Scientist: The target is a putative amidase domain-containing protein from Clostridium, with this sequence: MRFLIVMNWTMQRQNIYLRKKAVDYAITYALTPNPQYRYFPLIDDNGGDCANFISQCLLAGGAPMKFSAEYPWWYNHNNTINVLDDTWSISWAVAHSLYYYLKVNQEKGSFGAKGLEVYNKNELDIGDLVFFEDNNNHIFHSAIITAFQNKDPLISHHTFNALNIPIKYSWKYYKIHFLKISL

The starting minibinder is: MKVRRVRIDGFIFVFIDGYLVDVYKAPDSTASEADYQELIEALMYLGRYDEESVIKKAREVIEREK

Modelled complex:
Amino acid sequence: MRFLIVMNWTMQRQNIYLRKKAVDYAITYALTPNPQYRYFPLIDDNGGDCANFISQCLLAGGAPMKFSAEYPWWYNHNNTINVLDDTWSISWAVAHSLYYYLKVNQEKGSFGAKGLEVYNKNELDIGDLVFFEDNNNHIFHSAIITAFQNKDPLISHHTFNALNIPIKYSWKYYKIHFLKISL
Amino acid sequence: MKVRRVRIDGFIFVFIDGYLVDVYKAPDSTASEADYQELIEALMYLGRYDEESVIKKAREVIEREK
């Protein structure tokens, strides 16, 4: 009886965002993309790999995939090592869709990774996310906070590939959004 | 946030604040997973995710417009 009760209690604590695991993934693959995932190059400033990379970081941090009809977030290797056979939801690979996936889950209290928008850098921690908005209200870039230098966040992202850079050395933006991540 | 849903054939598109955030197969859709993936890949490189641009591109892919 006592052993069973302890086992059940410990097994039920699965939904904590493992910030160090997300960041360790990001540091490992920021400059050298993980070959087990499809890579999406920029073509004439369209596409890119930023959200795909950030989604991988979230997954490494324990974010569960979501296979619901509405607001899904998933990546499927389709049981092959050939990344050309991979499939994904749009929220996995497009920054605007990923941003709203996280915000909708937060606002509705829904299953899945959640992003609480914060407006003060002092509320941020490693593993939290940064999204860039252009002058047309479109979220076009995403990054993960992997370190701090003198209390300023350093970010890592793809396309272009960057590891521990100040935000000012990344893409230019009209607005910046900070999302505090929880599961 | 201002949410709109638009259906084109067997697919439902969700826009928040004027830009695409979600695409899924309608419950009564006969579209295959390959049809879904073709659409997703086309939208990833569209460059413009506003409702008008997305709907135009989606119709071209789904309806094979010439």
């Amino acid at each position: 009886m006592r052993f069973l009760i302890v086992m059940n209690w410990t097994m039920q604590r699965q939904n904590i965002y493992l910030r160090k695991k997300a960041v360790d993934y990001a540091i490992t693959y920021a400059l050298t993309p993980n070959p087990q995932y499809r890579y999406f190059p920029l073509i004439d400033d369209n596409g890119g790999d930023c959200a795909n990379f950030i989604s991988q970081c979230l997954l490494a941090g324990g974010a569960p995939m979501k296979f619901s009809a509405e607001y899904p977030w998933w990546y499927n290797h389709n049981n092959t090592i050939n990344v050309l056979d991979d499939t994904w939801s749009i929220s996995w690979a497009v920054a605007h869709s990923l941003y709203y996936y996280l915000k909708v889950n937060q606002e509705k209290g829904s299953f899945g990774a959640k992003g609480l928008e914060v407006y003060n850098k002092n509320e941020l921690d490693i593993g939290d996310l940064v999204f860039f908005e252009d002058n047309n209200n479109h979220i076009f870039h995403s990054a993960i906070i992997t370190a701090f230098q003198n209390k300023d966040p350093l970010i890592s992202h793809h396309t272009f590939n960057a590891l521990n850079i100040p935000i000012k050395y990344s893409w230019k933006y009209y607005k910046i959004h900070f999302l505090k991540i929880s599961l | 946030m201002k949410v709109r849903r638009v259906r084109i054939d067997g697919f439902i598109f969700v826009f928040i604040d004027g830009y695409l955030v979600d695409v899924y197969k309608a419950p009564d859709s006969t579209a295959s997973e390959a049809d879904y993936q073709e659409l997703i890949e086309a939208l990833m490189y569209l460059g413009r995710y506003d409702e008008e641009s997305v709907i135009k591109k989606a119709r071209e892919v789904i309806e094979r417009e010439k």

Colleague: All structures here are computed rather than measured, so every effect on binding is a prediction.

Scientist: The first variant has E41D and K66R. In the binder's helix, E41 forms a salt bridge with target R38 and rests on W88, while K66 has no lasting contact. Do these edits weaken binding?

Colleague: No, predicted binding is stronger, and this becomes the working design. D41 loses the bridge and only grazes W88, and R66 stays clear. Elsewhere, binder V21 settles against target H96 and S97, and binder G47 gains a backbone hydrogen bond to the target's own G47. The shorter acid may allow better seating, but neither edit is tested alone.

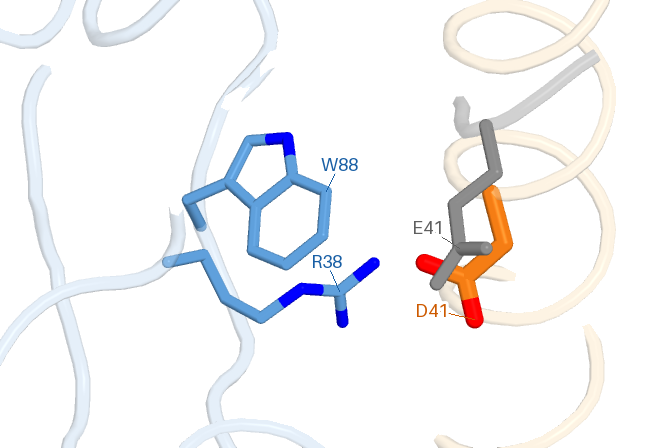
E41D near target R38 and W88, with the old side chain gray, the new one orange and target residues blue. The close-ups each come from a single predicted structure, whose polar contacts are dashed; some don't hold up in repeat predictions, and the text doesn't count them.

Scientist: Binder V3 and F13, on the first two strands, have no stable target contacts. What happens to affinity with V3T and F13L?

Colleague: Predicted affinity falls. T3 brushes target Y71 and L13 contacts nothing, while binder I16 and D17 lose hydrogen bonds to target H96 and Y100. The original residues may support the sheet that positions them.

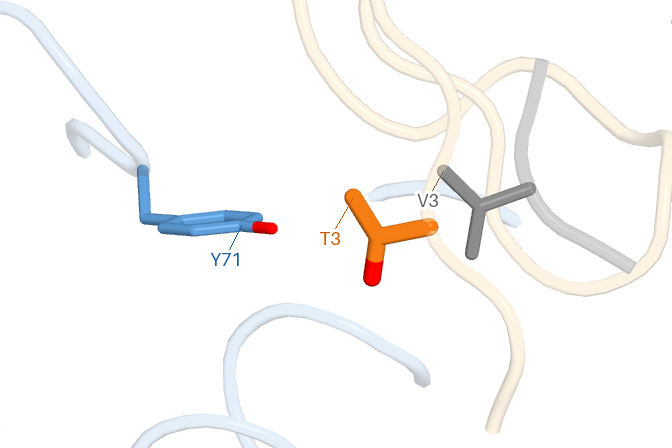
V3T beside target Y71.

Scientist: On the binder's third strand, Y19 lies against target H96, N136, N137 and H138. Its loop residue R48 leans on target N46. What is the net effect of Y19A with R48K?

Colleague: A net loss in predicted binding. A19 reaches only H96, and K48 trades N46 for a glancing touch on H138. Alanine probably cannot cover the surface the ring did, though either edit could contribute.

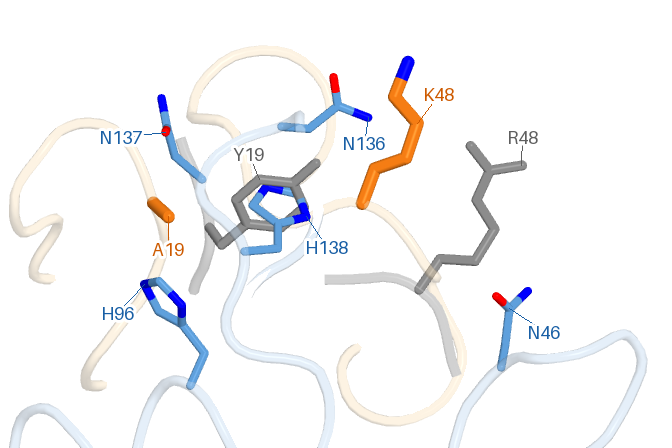
Y19A and R48K with target N46, H96 and N136 to H138.

Scientist: In that binder loop, G47 has its backbone bond and Y49 sits on target V94. How does binding shift, if at all, with G47Q and Y49F?

Colleague: It shifts downward in the model. F49 keeps V94, but Q47 loses the bond and lies against target N46, which binder R48 leaves. Glycine may permit a close approach that a side chain obstructs.

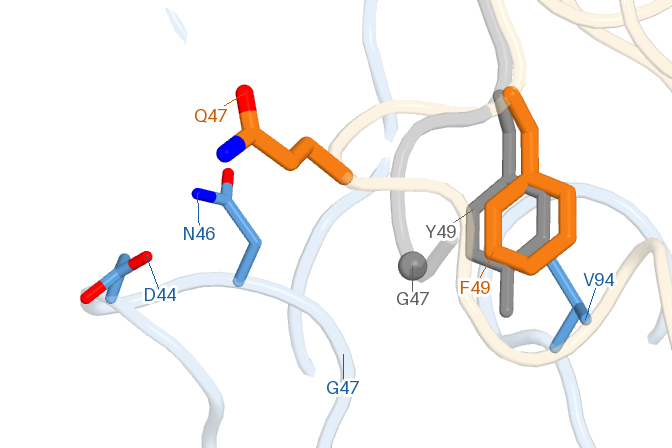
G47Q and Y49F with target D44, N46, G47 and V94.

Scientist: Binder D17, in a loop, hydrogen-bonds to target Y100, and L20 on the third strand contacts target I90. Do D17H and L20S make a weaker binder?

Colleague: Yes, a much weaker one is predicted. H17 meets Y100 without the bond, and S20 leaves I90, just skimming H96 and S97. A small polar serine is probably a poor substitute for leucine against that hydrophobic side chain.

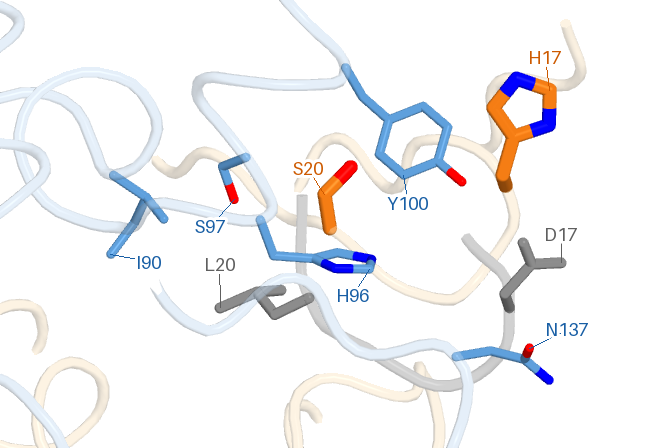
L20S and D17H with target I90, H96, S97, Y100 and N137.

Scientist: In the binder's helix, Y36 lightly touches target W74, W88 and S89, and Q37 rests on T87. What do Y36I and Q37M do to affinity?

Colleague: Computed affinity falls sharply. M37 reaches both T87 and W88, but I36 loses contact, and the binder's hydrogen bonds to H96 and Y100 disappear. The tyrosine may help position the helix more than its light contacts suggest.

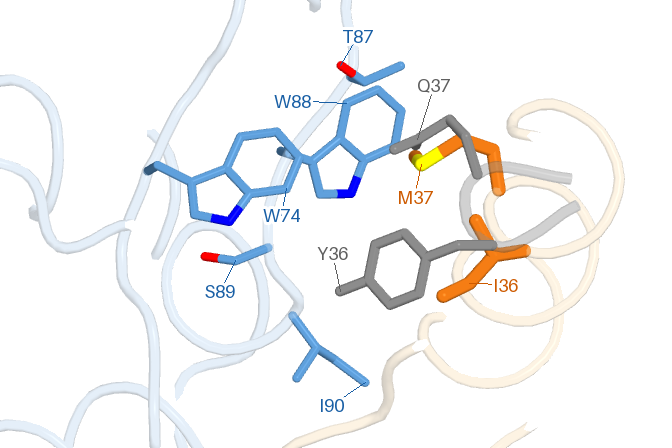
Q37M and Y36I with target W74 and T87 to I90.

Scientist: Further along the helix, Y45 contacts target I43 and L46 grazes target N46. What is the net effect of Y45F and L46Q?

Colleague: Essentially none is predicted, and the working design stays. F45 lets go of I43, while Q46 still grazes N46. These contacts seem to contribute little.

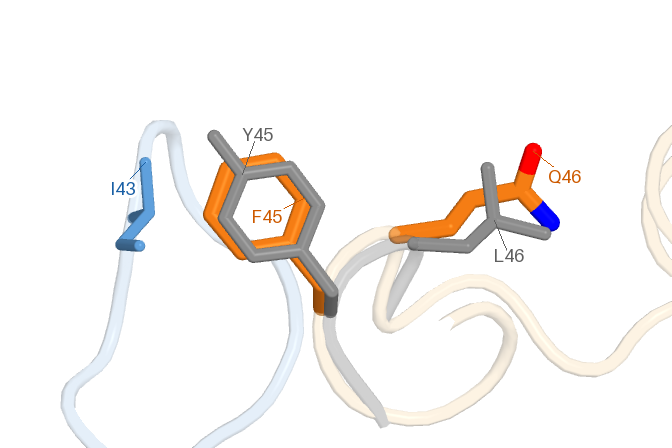
Y45F and L46Q near target I43.

Scientist: Binder D22, on the third strand, hydrogen-bonds to the backbone of target Y71. How does binding shift with D22A plus Y36D, which replaces that lightly touching tyrosine?

Colleague: Steeply downward, by prediction. A22 touches Y71 but has no side-chain group for the bond, D36 contacts nothing, and the backbone bond between the two G47 residues is lost. Both replacements of Y36 accompany large losses, although each comes with another edit.

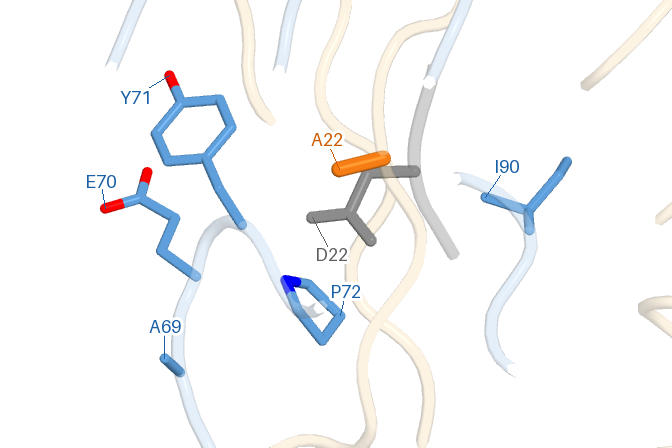
D22A with target A69 to P72 and I90.

Scientist: Binder Q37 and R48 still rest on target T87 and N46, respectively. Does Q37M with R48F weaken binding?

Colleague: Yes, greatly, in the prediction. M37 keeps T87, while F48 leaves N46 for target H138. An aromatic ring may suit this polar area less than arginine does.

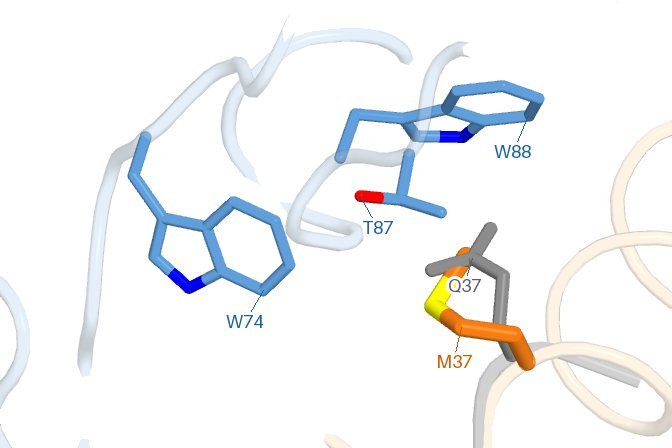
Q37M with target W74, T87 and W88.

Scientist: From those same contacts, what happens to affinity with Q37M and R48A?

Colleague: Predicted affinity falls, though less steeply. M37 again holds T87, A48 hardly reaches N46, and binder D41 gains a salt bridge to target R38. Only position 48 differs from the previous variant, so alanine is tolerated better than phenylalanine in this background. Q37M appears in three losses, but its own share is unknown.

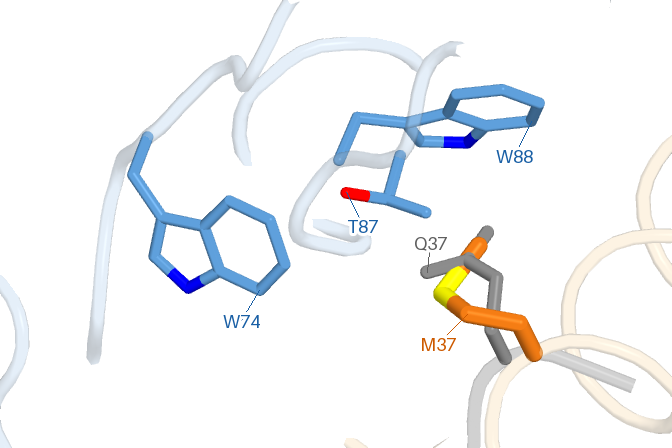
Q37M beside target W74, T87 and W88.

Scientist: Binder I40, in the helix, nestles against target W88 and I90, and D22 bonds to Y71's backbone. What is the net effect of D22E and I40G?

Colleague: A predicted net loss. E22 lies against target P72 and I90 without the bond, and G40 scarcely meets W88. Glycine removes hydrophobic contact and tends to destabilize helices, while glutamate may be too long for the backbone bond.

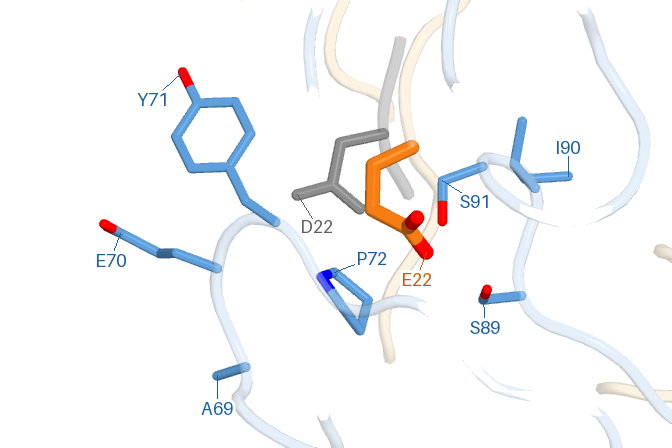
D22E with target A69 to P72 and S89 to S91.

Scientist: How does binding shift with D17E and D22N, replacing the aspartates that bond to target Y100 and the Y71 backbone?

Colleague: It shifts upward in the prediction, making this the working design. E17 only brushes Y100 and N137. N22 hydrogen-bonds to the backbones of target A69 and E70 and contacts P72, while binder Y19 regains a bond to the N136 backbone. Asparagine can donate hydrogen bonds and removes a negative charge near E70, a plausible explanation, though E17 may contribute.

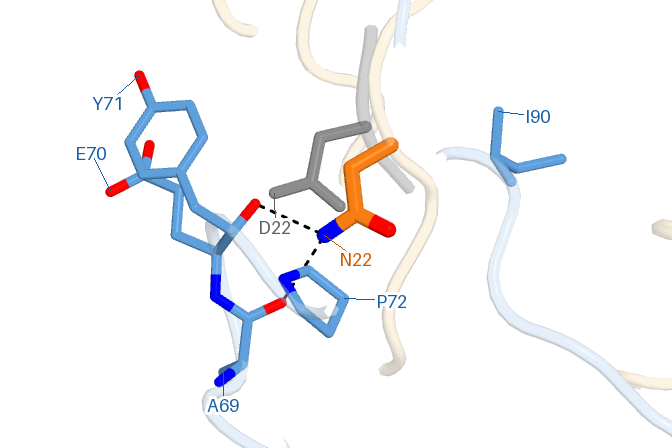
D22N with target A69 to P72 and I90.

Scientist: On the third strand, V21 makes a backbone hydrogen bond to target S97 and fits against S97 and Y100. Helix residue D41 grazes target R38 and W88. Do V21L and D41W weaken binding?

Colleague: Yes, predicted binding is weaker. L21 contacts Y71, Y100 and Y101 but loses the S97 bond, and W41 spreads over R38, F40 and W88. Binder I16, Y19 and N22 each lose a hydrogen bond too, suggesting that the added bulk displaces the sheet.

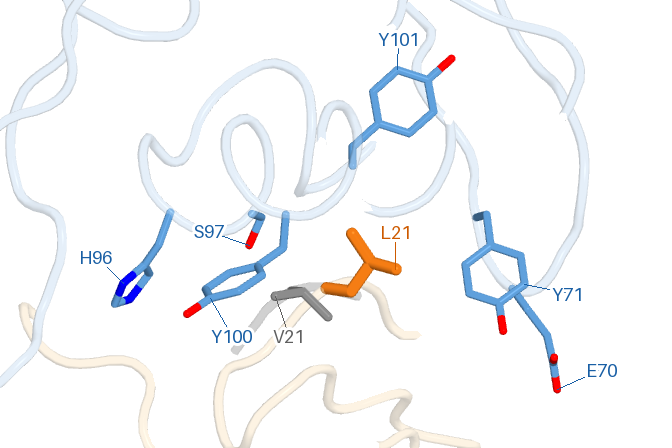
V21L with target E70, Y71, H96, S97, Y100 and Y101.

Scientist: Binder G47 still bonds to target G47, and R48 contacts target N46. What happens to affinity with G47H and R48M?

Colleague: It falls in the model. H47 hydrogen-bonds to N46 instead, and M48 moves to H138. The new bonds apparently do not compensate for the original loop arrangement.

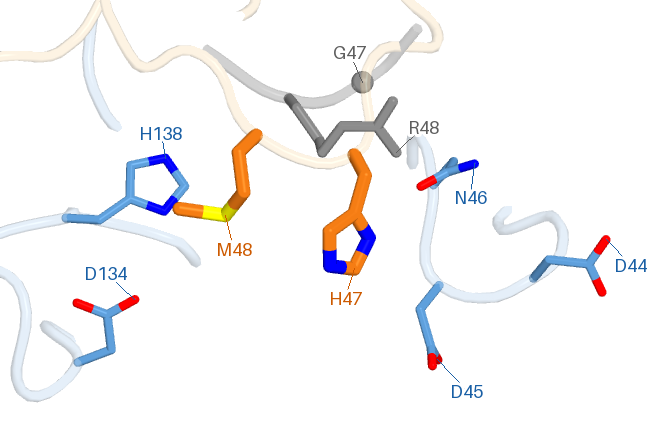
G47H and R48M with target D44 to N46, D134 and H138, the old binder overlaid on the new pose.

Scientist: The binder's helix residue M44 spans target F40, W88 and A93. What is the net effect of M44I with G47T, at that backbone-bonded glycine?

Colleague: A large predicted loss. I44 retains only W88. T47 loses the backbone bond and lies on N46, which R48 leaves. Branched isoleucine probably lacks methionine's flexible reach, and every replacement of G47 has cost its bond to the target glycine.

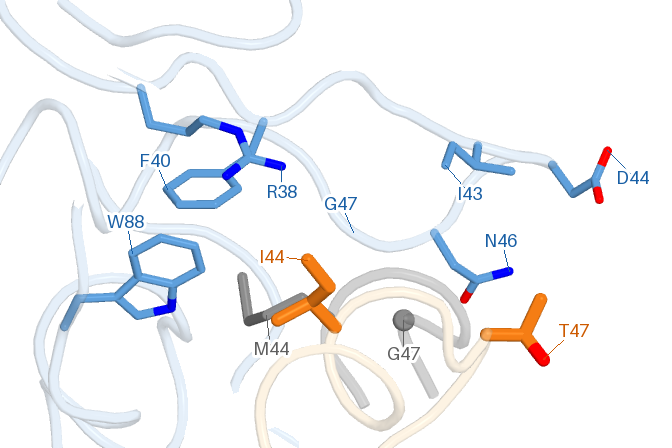
M44I and G47T with target R38, F40, I43, D44, N46, G47 and W88.

Scientist: Binder Y19 covers target H96, N137 and H138 and bonds to N136's backbone. Y24, on the same strand, contacts target A69 and E70. How does binding shift with Y19E and Y24F?

Colleague: Far downward, as modelled. E19 hydrogen-bonds to both histidines but leaves both asparagines, and F24 keeps only E70. As with Y19A, losing the ring's broad coverage is a likely cause, which new polar bonds do not seem to offset.

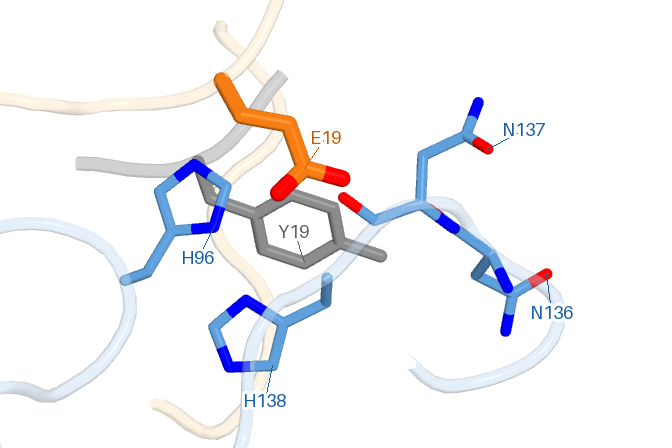
Y19E with target H96 and N136 to H138.

Scientist: On the binder's second strand, I16 has a backbone bond to target H96 and rests on Y100. Y49 sits on target V94. Do I16L and Y49F weaken binding?

Colleague: Yes, predicted binding is much weaker. L16 keeps Y100 but loses the H96 bond, while F49 contacts V94 and H138. Isoleucine's branching may hold the strand better. Y49F also appears in an earlier loss, however, so the missing hydroxyl could matter.

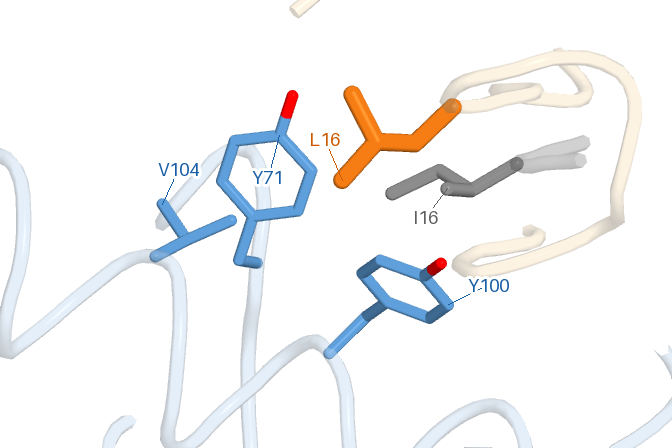
I16L with target Y71, Y100 and V104.

Scientist: Which design is best overall?

Colleague: The one carrying E41D, K66R, D17E and D22N. It is predicted to bind far better than the start, with a confidently modelled interface: MKVRRVRIDGFIFVFIEGYLVNVYKAPDSTASEADYQELIDALMYLGRYDEESVIKKAREVIERER

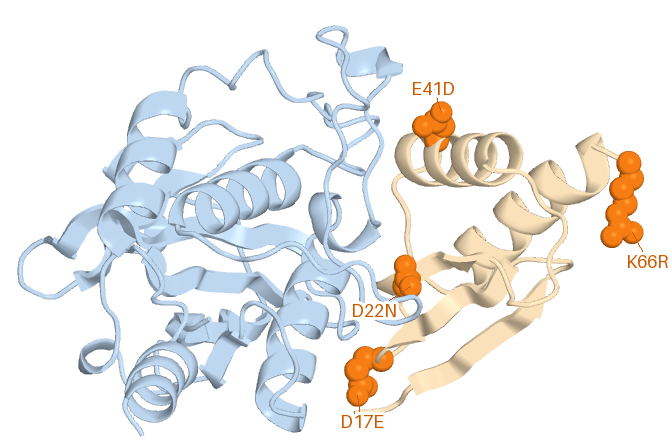
The final complex, with the target pale blue, the binder pale orange and side chains changed from the start as orange spheres.

Scientist: What does this target want from a binder?

Colleague: The edits come in pairs, so individual preferences are inferences. On the binder's sheet, the predictions favor branched I16 and V21, whose backbones bond to target H96 and S97 beside Y100. They also favor aromatic Y19 across H96 and N136 to H138, hydrophobic L20 against I90, and a short neutral amide at 22 for the A69 and E70 backbones.

In the helix, they favor hydrophobic I40 and flexible M44 around target W88, with Y36 and Q37 retained and a small residue at 41. The following loop fares best with glycine at 47, arginine at 48 and tyrosine at 49, whereas 45 and 46 look tolerant.

The predictions argue against shrinking the hydrophobic and aromatic anchors, adding bulk at 21, 41 or 47, and trading the binder's backbone hydrogen bonds for extra side-chain contact.